# A nanobody against an HxlR-type helix-turn-helix protein from Archangiaceae

Target sequence: MRKTSSTNFKNERALDESCPLAYAIRLIGHRWKPHLLWDLFSGPKRFSELKARTEGISERMLASQLKQLEVDGLVEKLPLRPGARVAKYRISQAGQQLQPLLLELARWGQKHRVARRDRGK

Starting nanobody: QVQLVESGGGLVQAGGSLRLSCAASGFTLSTYNSHWYRQAPGKEREWVAAIQGEDDYAHYADSVKGRFTISRDNAKNTVYLQMNSLKPEDTAVYYCNVINNGNFPDAGLYWGQGTQVTVSS

Predicted structure:
Amino acid sequence: MRKTSSTNFKNERALDESCPLAYAIRLIGHRWKPHLLWDLFSGPKRFSELKARTEGISERMLASQLKQLEVDGLVEKLPLRPGARVAKYRISQAGQQLQPLLLELARWGQKHRVARRDRGK
Amino acid sequence: QVQLVESGGGLVQAGGSLRLSCAASGFTLSTYNSHWYRQAPGKEREWVAAIQGEDDYAHYADSVKGRFTISRDNAKNTVYLQMNSLKPEDTAVYYCNVINNGNFPDAGLYWGQGTQVTVSS
């Protein structure tokens, strides 16, 4: 959980309320969140499947990121049936709508990153 | 050549039904996420429904939930939108969109040219 200092937390929330872009970036702009969302666009996955597909993430960090995505309404934890040992995670309705937006953002990012490298030569 | 071709639009009275089709050629739909969007005159394009490639899980906008059903027929390489209990507010050009969930950023993103749906009162 992000540690809340009074001033920083209030400043972030005020900007969210006045700027839809700032709000959206806060929801998805943390380390592994765009990658995890992308993995879930194709279908539900177990925690272990997400861990295997996400190089460098610890189990503690993965659990934290999935919980944050769930709290923010972008991911759902599927109900366990009686006797089931492993939950699956699924993209929510709101989360599914992000798929084309994230792809376009990634395409822009790739072009911009390449252009900066070429100019620095 | 990759193509998406929508069909099945037309004029229908309120309360009626239509089934839209989105036929893909040049690639196989079974691993792509497929979306339907619509755009009414003078309005922004809005998301309507999606079906996931791996699990066939479907998501719907609240405005169409319970009335519209998205499905995929892999043998025909076609995605459908069954639209029941149509309302004048459903009048729009309907577009299909498919996204390959391959590695970023080389995932394919394809749009059809649209099919008109007009619902008269």
């Amino acid at each position: 959980m992000r540690k809340t200092s009074s001033t920083n937390f209030k400043n972030e929330r005020a900007l969210d309320e006045s700027c839809p872009l700032a709000y959206a970036i806060r929801l998805i702009g943390h380390r592994w969140k765009p990658h995890l969302l992308w993995d879930l666009f194709s279908g539900p996955k177990r925690f272990s499947e997400l861990k295997a597909r996400t190089e460098g993430i610890s189990e503690r960090m993965l659990a934290s990121q999935l919980k944050q995505l769930e709290v923010d309404g972008l991911v759902e934890k599927l109900p366990l049936r009686p006797g089931a040992r492993v939950a699956k995670y699924r993209i929510s309705q709101a989360g599914q709508q992000l798929q084309p937006l994230l792809l376009e953002l990634a395409r822009w990012g790739q072009k911009h990153r390449v252009a900066r490298r070429d100019r620095g030569k | 050549q990759v193509q998406l071709v929508e069909s099945g639009g037309g004029l229908v009275q309120a309360g009626g039904s239509l089934r839209l089709s989105c036929a893909a050629s040049g690639f196989t739909l079974s691993t792509y996420n497929s979306h339907w969007y619509r755009q009414a005159p003078g309005k922004e394009r809005e998301w309507v429904a999606a079906i996931q490639g791996e699990d066939d899980y479907a998501h719907y906008a609240d405005s169409v939930k319970g009335r519209f059903t998205i499905s995929r027929d892999n043998a025909k390489n076609t995605v459908y939108l069954q639209m029941n209990s149509l309302k004048p507010e459903d009048t729009a050009v309907y577009y299909c969109n498919v996204i390959n969930n391959g590695n970023f950023p080389d995932a394919g993103l394809y749009w059809g040219q649209g099919t008109q749906v007009t619902v008269s009162s």

The site on the target is mostly helical. It includes Trp38, Leu40 and Phe41, and a stretch from Gln93 to Gln110 that mixes glutamines, nonpolar residues and the charged Glu104 and Arg107. Alongside lie a loop from Ser42 to Lys45 and a short segment from Arg90 to Ser92. All three CDRs of the nanobody reach the site, as does part of its framework.

Every structure and outcome here is computed by a structure prediction model, and none is measured. Each trial is compared with the parent, meaning the best design up to that point. Residues are numbered sequentially along each chain, not by an antibody scheme.

## CDR3 over Pro100 and Leu103

Trial 1 makes three mutations in CDR3: isoleucine 99 to arginine, aspartate 106 to serine and leucine 109 to phenylalanine. In the parent, Ile99 rests on the target's Gln99 and Pro100, Leu109 lies against target Pro100 and Leu103, and Asp106 has no consistent contact. The combination is expected to reduce affinity and is not kept. The variant cannot be placed reliably on the target, so its contacts are unknown. A long, charged arginine may suit the surface around Pro100 poorly, but the trial cannot separate the three mutations.

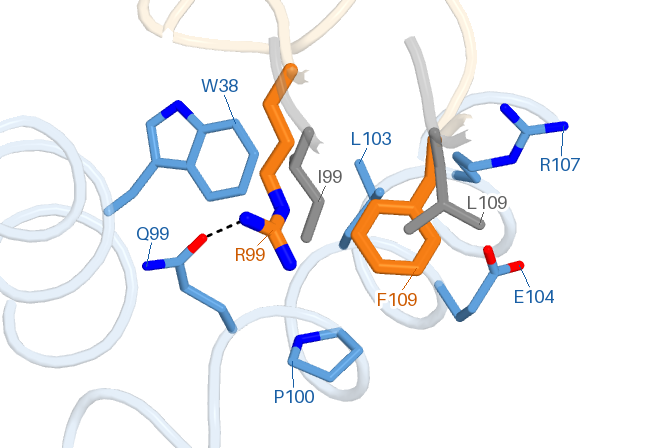
Isoleucine 99 to arginine and leucine 109 to phenylalanine, with old side chains in gray, new ones in orange, and target residues including Gln99, Pro100 and Leu103 in blue. The close-ups each come from a single predicted structure, whose polar contacts are dashed; the text follows the consensus of the predictions, so the two can differ.

## CDR1 and CDR2 around Phe41 and Arg90

Trial 2 changes histidine 59 to tyrosine in CDR2. The histidine lies across target Ile91, Ser92, Gln93 and Gln96, and hydrogen bonds to the backbone of Ile91 and Gln93. This mutation is predicted to be helpful, and the variant becomes the parent. Tyrosine covers the same residues and keeps the bond to Ile91, while also reaching Arg90. The bond to the Gln93 backbone goes, as does one between the nanobody's Ala107 backbone and target Arg107. Broader coverage by the larger ring may outweigh those losses in this background.

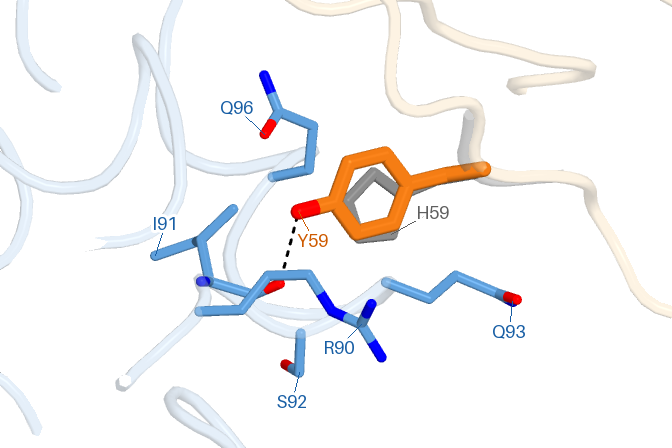
Histidine 59 to tyrosine, beside target Arg90, Ile91, Ser92, Gln93 and Gln96.

Trial 3 combines asparagine 33 to phenylalanine, tyrosine 57 to phenylalanine and glycine 102 to proline. Asn33, in CDR1, hydrogen bonds to the target's Phe41 backbone and to Gln99, against which it also sits. Tyr57 leans on target Arg90 and hydrogen bonds to it, while Gly102 only grazes target Trp38. Affinity is expected to fall sharply, so the parent stays. No dependable binding arrangement emerges. Phenylalanine cannot supply the side-chain hydrogen bonds of Asn33, and proline restricts the CDR3 backbone, so either could contribute.

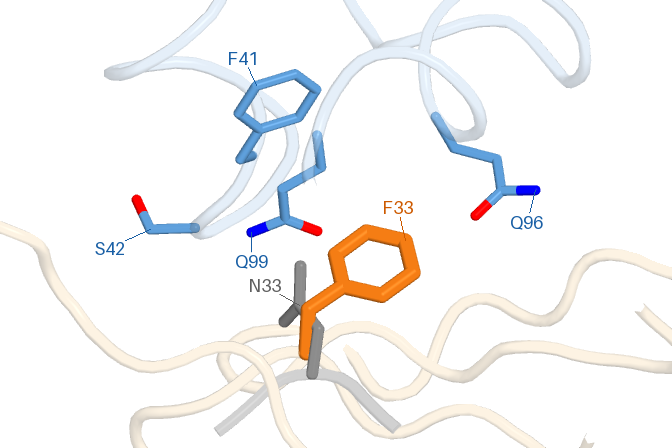
Asparagine 33 to phenylalanine, near target Phe41, Ser42, Gln96 and Gln99.

Trial 4 takes tyrosine 57 to phenylalanine alone, removing the hydroxyl from the ring that touches and hydrogen bonds to target Arg90. The prediction is that this is harmless but no improvement, and the parent is unchanged. The ring still lies against Arg90, which suggests that the hydrogen bond adds little. The loss in trial 3 therefore probably involves one or both of the other mutations.

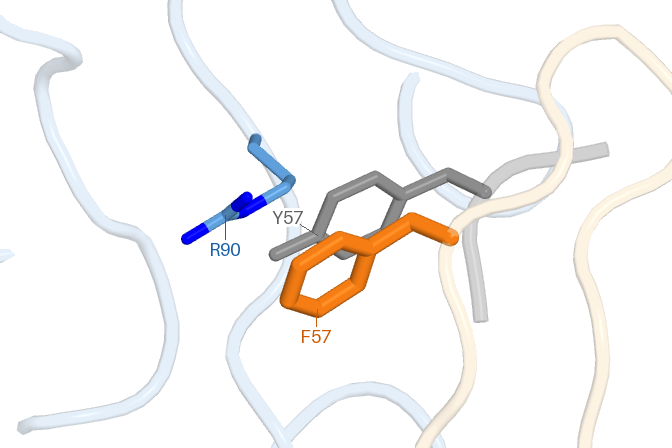
Tyrosine 57 to phenylalanine, next to target Arg90.

## CDR3 between Trp38 and Arg107

Trial 5 changes phenylalanine 104 to valine. The parent's ring touches target Trp38, Leu103, Ala106 and Arg107. Affinity is expected to stay about the same, and the mutation is not adopted. Valine retains only Trp38 and Ala106, but the nanobody's Ala107 now meets target Leu103 and regains its backbone bond to Arg107. Elsewhere, the nanobody's His35 loses its bond to target Gln99, and its Gln52 loses contact with target Leu40 and Ser42. A smaller nonpolar side chain seems adequate here, perhaps because the loop adjusts around it.

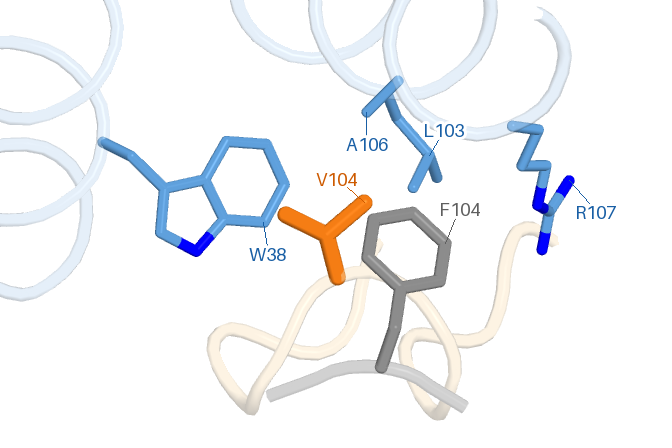
Phenylalanine 104 to valine, with target Trp38, Leu103, Ala106 and Arg107.

In trial 6 the mutation is leucine 109 to tyrosine, at the position that rests on target Pro100 and Leu103. It is predicted to be harmless, with no gain, so leucine stays. Tyrosine keeps Leu103 but gives up Pro100, and instead touches and hydrogen bonds to target Glu104. The new polar contact appears roughly to offset the nonpolar one it replaces.

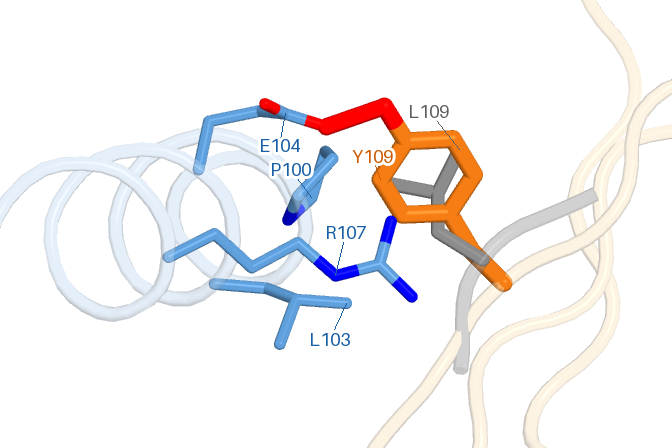
Leucine 109 to tyrosine, among target Pro100, Leu103, Glu104 and Arg107.

## The Arg90 to Gln96 segment and the Ser42 loop

Trial 7 brings together tyrosine 59 to lysine, glycine 102 to serine and glycine 108 to glutamate. Tyr59 covers target Arg90 through Gln93, plus Gln96, and bonds to the Ile91 backbone. The glycines make only marginal contact, Gly102 with target Trp38 and Gly108 with target Leu103 and Arg107. The set is predicted to be very harmful and is dropped. The model finds no convincing way to dock it. Lysine removes a flat ring and could bring a positive charge near Arg90, while replacing both glycines may constrain CDR3. Their separate effects are unknown.

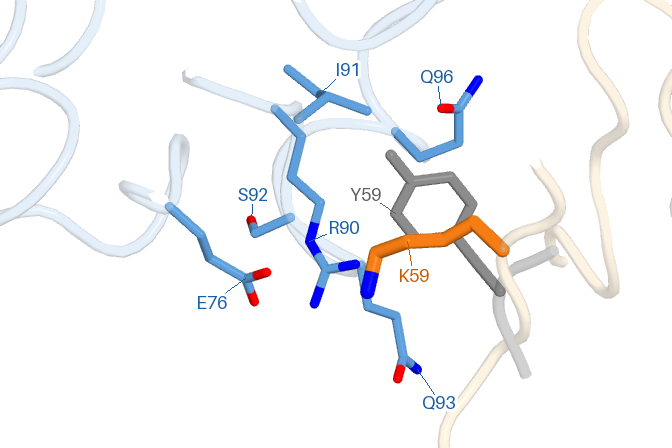
Tyrosine 59 to lysine, near target Arg90, Ile91, Ser92, Gln93 and Gln96.

Trial 8 combines asparagine 33 to phenylalanine, glutamine 52 to threonine and tyrosine 57 to glutamine. In the parent, Asn33 bonds to target Phe41 and Gln99, and Tyr57 engages target Arg90. Gln52 touches target Ser42 and hydrogen bonds to the backbone of Leu40 and Phe41. A large reduction in affinity is expected, and the parent stands. Again the variant's position on the target is uncertain. Threonine may be too short to stand in for Gln52, and position 57 loses its ring. Phenylalanine at 33, shared with trial 3, is also suspect, though neither trial isolates it.

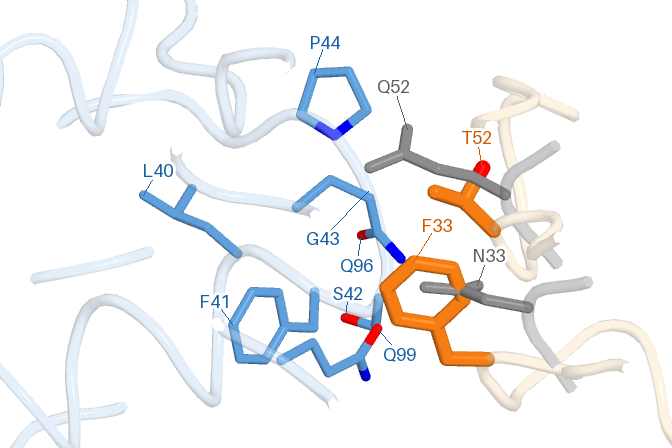
Glutamine 52 to threonine and asparagine 33 to phenylalanine, by target Leu40, Phe41, Ser42, Gln96 and Gln99.

Trial 9 changes only tyrosine 59 to methionine, replacing the ring that spans the target from Arg90 to Gln96 and bonds to the Ile91 backbone. The mutation is expected to reduce affinity greatly and is left behind. With no trustworthy model of the complex, the explanation rests on chemistry. Histidine and tyrosine both offer a rigid, flat surface and a hydrogen-bonding group, whereas methionine is flexible and a poor hydrogen-bond partner. This position probably needs one or both of those features.

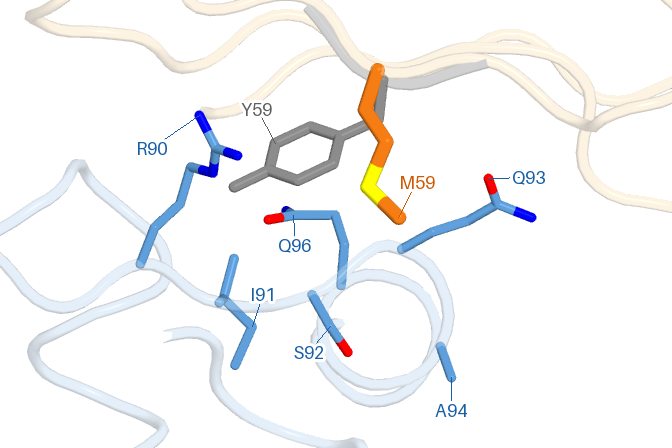
Tyrosine 59 to methionine, with the variant laid onto the earlier design's pose beside target Arg90, Ile91, Ser92, Gln93 and Gln96.

## The Gln99 to Arg107 helix and Trp38

Trial 10 changes leucine 109 to aspartate, putting a negative charge where the parent touches target Pro100 and Leu103. This is expected to enhance affinity, and the variant becomes the parent. Aspartate loses Pro100, still touches Leu103 and forms a salt bridge with target Arg107. It also lies near the like charge of target Glu104, but the attraction apparently prevails. Tyrosine also gave up Pro100 and brought no gain, which points to the salt bridge as the likely advantage.

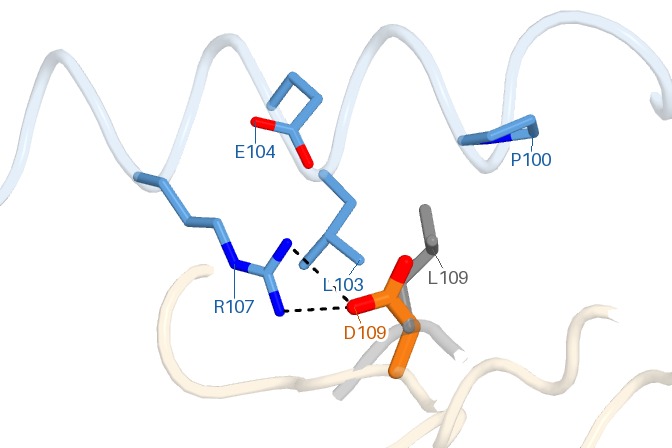
Leucine 109 to aspartate, among target Pro100, Leu103, Glu104 and Arg107.

Trial 11 is asparagine 33 to threonine, at the residue that hydrogen bonds to the target's Phe41 backbone and to Gln99. Little change in affinity is expected, and asparagine is retained. Threonine keeps the Phe41 bond and still sits against Gln99, although it no longer bonds to it. The framework's Lys65 also loses its bond to target Gln93. A small polar side chain that can reach the Phe41 backbone seems sufficient.

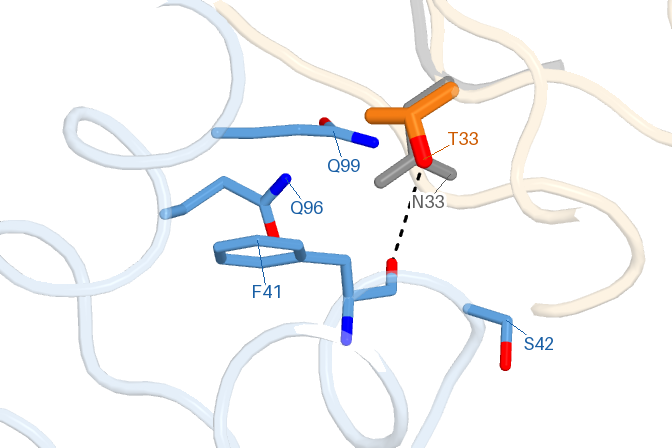
Asparagine 33 to threonine, near target Phe41, Ser42, Gln96 and Gln99.

Trial 12 changes phenylalanine 104 to isoleucine. In this parent, the ring touches target Trp38 and Ala106. The swap is predicted to be harmless, with no benefit to carry forward. Isoleucine touches the same residues. Meanwhile the nanobody's Tyr57 regains a hydrogen bond to target Arg90, and its Asn101 loses contact with target Phe41. Like valine, isoleucine suggests that this patch does not require an aromatic ring.

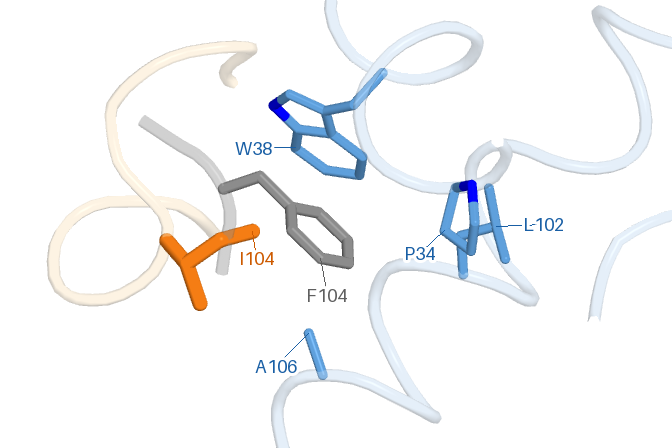
Phenylalanine 104 to isoleucine, with target Pro34, Trp38, Leu102 and Ala106.

Trial 13 changes glycine 102 to asparagine. By now the glycine makes a backbone hydrogen bond to target Trp38. The mutation is predicted to be helpful and joins the parent. The backbone bond persists, and the new side chain adds no contact. Tyr57 and Asn101 of the nanobody shift just as they did in trial 12, where there was no predicted gain, so the contacts do not explain this result. An effect on the shape of CDR3 is possible.

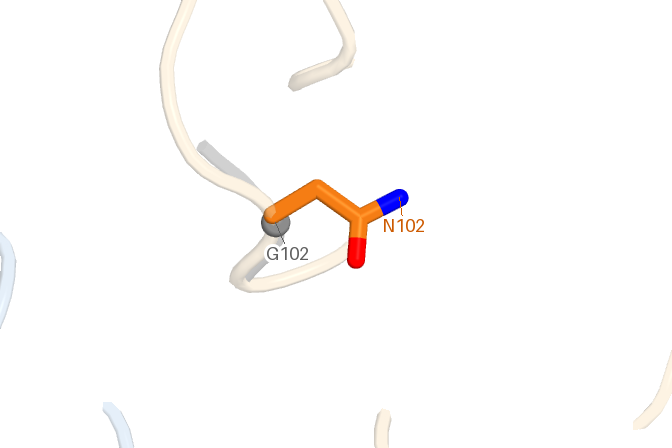
Glycine 102 to asparagine, with no target residue close enough to be drawn.

Trial 14 takes phenylalanine 104 to glycine, removing the side chain that now rests on target Trp38, Leu103 and Ala106. Affinity is expected to drop, and phenylalanine stays. Glycine makes no consistent contact. The nanobody's backbone bond to Trp38 moves from Asn102 to Asn101, its Ile99 picks up target Leu103, and its Lys65 loses the bond to target Gln93. Since valine and isoleucine are tolerated, the likely problem is the lack of any nonpolar cover for Trp38 and Ala106, perhaps along with a looser loop.

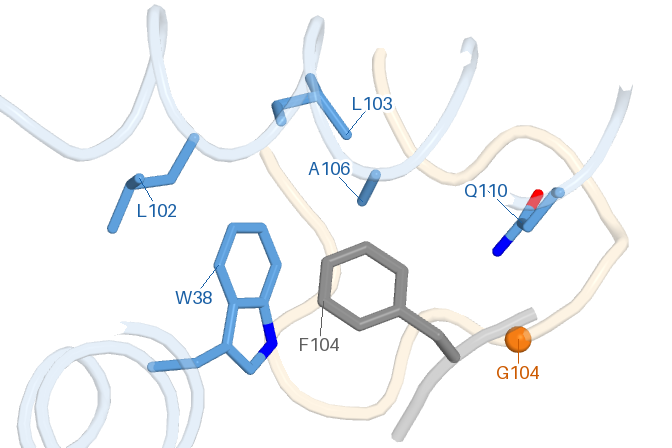
Phenylalanine 104 to glycine, with target Trp38, Leu102, Leu103, Ala106 and Gln110.

## CDR2 from Ser42 to Gln96

Trial 15 combines glycine 53 to serine, tyrosine 57 to phenylalanine and tyrosine 59 to histidine. Gly53 only brushes target Ser42, and Tyr57 touches and hydrogen bonds to target Arg90. Tyr59 bonds to the target's Ile91 backbone and covers Ile91, Ser92, Gln93 and Gln96, though it no longer reaches Arg90. Together the mutations are expected to enhance affinity, and all three are kept.

Ser53 remains a marginal contact, Phe57 keeps the ring on Arg90 without the hydrogen bond, and His59 makes the same contacts as the tyrosine. The nanobody's Ala50 gains contact with target Gln96, and its Glu54 with target Gly43. Its Gln52 loses the bond to the target's Phe41 backbone, and its Lys65 the bond to Gln93. CDR2 may be seated slightly differently, but no single mutation can take the credit. The return to histidine suggests that the advantage of tyrosine in trial 2 may depend on the surrounding sequence.

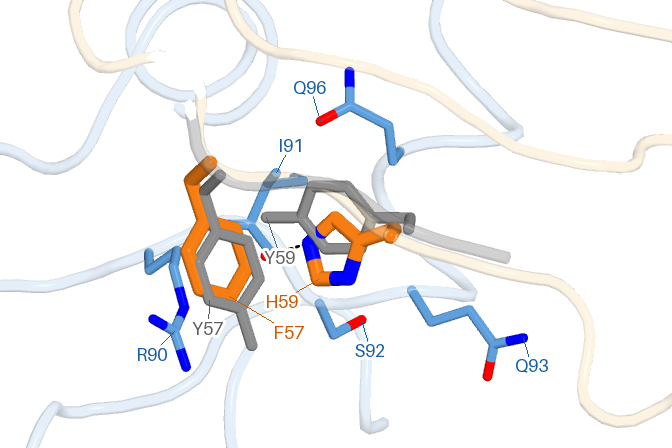
Tyrosine 59 to histidine and tyrosine 57 to phenylalanine, beside target Arg90, Ile91, Ser92, Gln93 and Gln96.

## The whole interface

The best design overall comes from trial 15. It differs from the start by glycine 53 to serine, tyrosine 57 to phenylalanine, glycine 102 to asparagine and leucine 109 to aspartate. Its interface is modelled with confidence, and its affinity is expected to be much higher than that of the starting nanobody.

Final nanobody: QVQLVESGGGLVQAGGSLRLSCAASGFTLSTYNSHWYRQAPGKEREWVAAIQSEDDFAHYADSVKGRFTISRDNAKNTVYLQMNSLKPEDTAVYYCNVINNNNFPDAGDYWGQGTQVTVSS

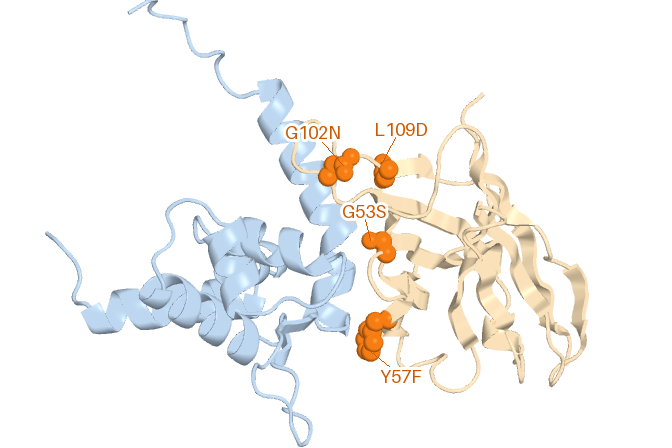
The final complex, with the target in pale blue, the nanobody in pale orange and the side chains that differ from the start as orange spheres.

In CDR2, the predictions favor a ring that can hydrogen bond at position 59, either histidine or tyrosine, lying over target Ile91 to Gln96. At position 57, either phenylalanine or tyrosine serves against target Arg90. In CDR1, they favor a small polar residue at 33, asparagine or threonine, bonded to the target's Phe41 backbone.

In CDR3, they favor a nonpolar side chain at 104 against target Trp38 and Ala106, and aspartate at 109 paired with target Arg107. Asparagine at 102 is preferred over glycine, for reasons that remain unclear.

Other nanobody residues support the modelled interface but were never varied alone. Glu54 holds target Ser42 and Lys45, Gln52 bonds to target Gln96, and His35 and Asn101 bond to target Gln99. Ile99 covers target Pro100, while the framework's Trp47 and Tyr60 meet target Gln93.

The clearest things to avoid, according to the predictions, are methionine at 59 and glycine at 104. Phenylalanine at 33, lysine at 59, arginine at 99 and proline at 102 also call for caution, although each appears only in combinations predicted to be harmful, so its own effect is unknown.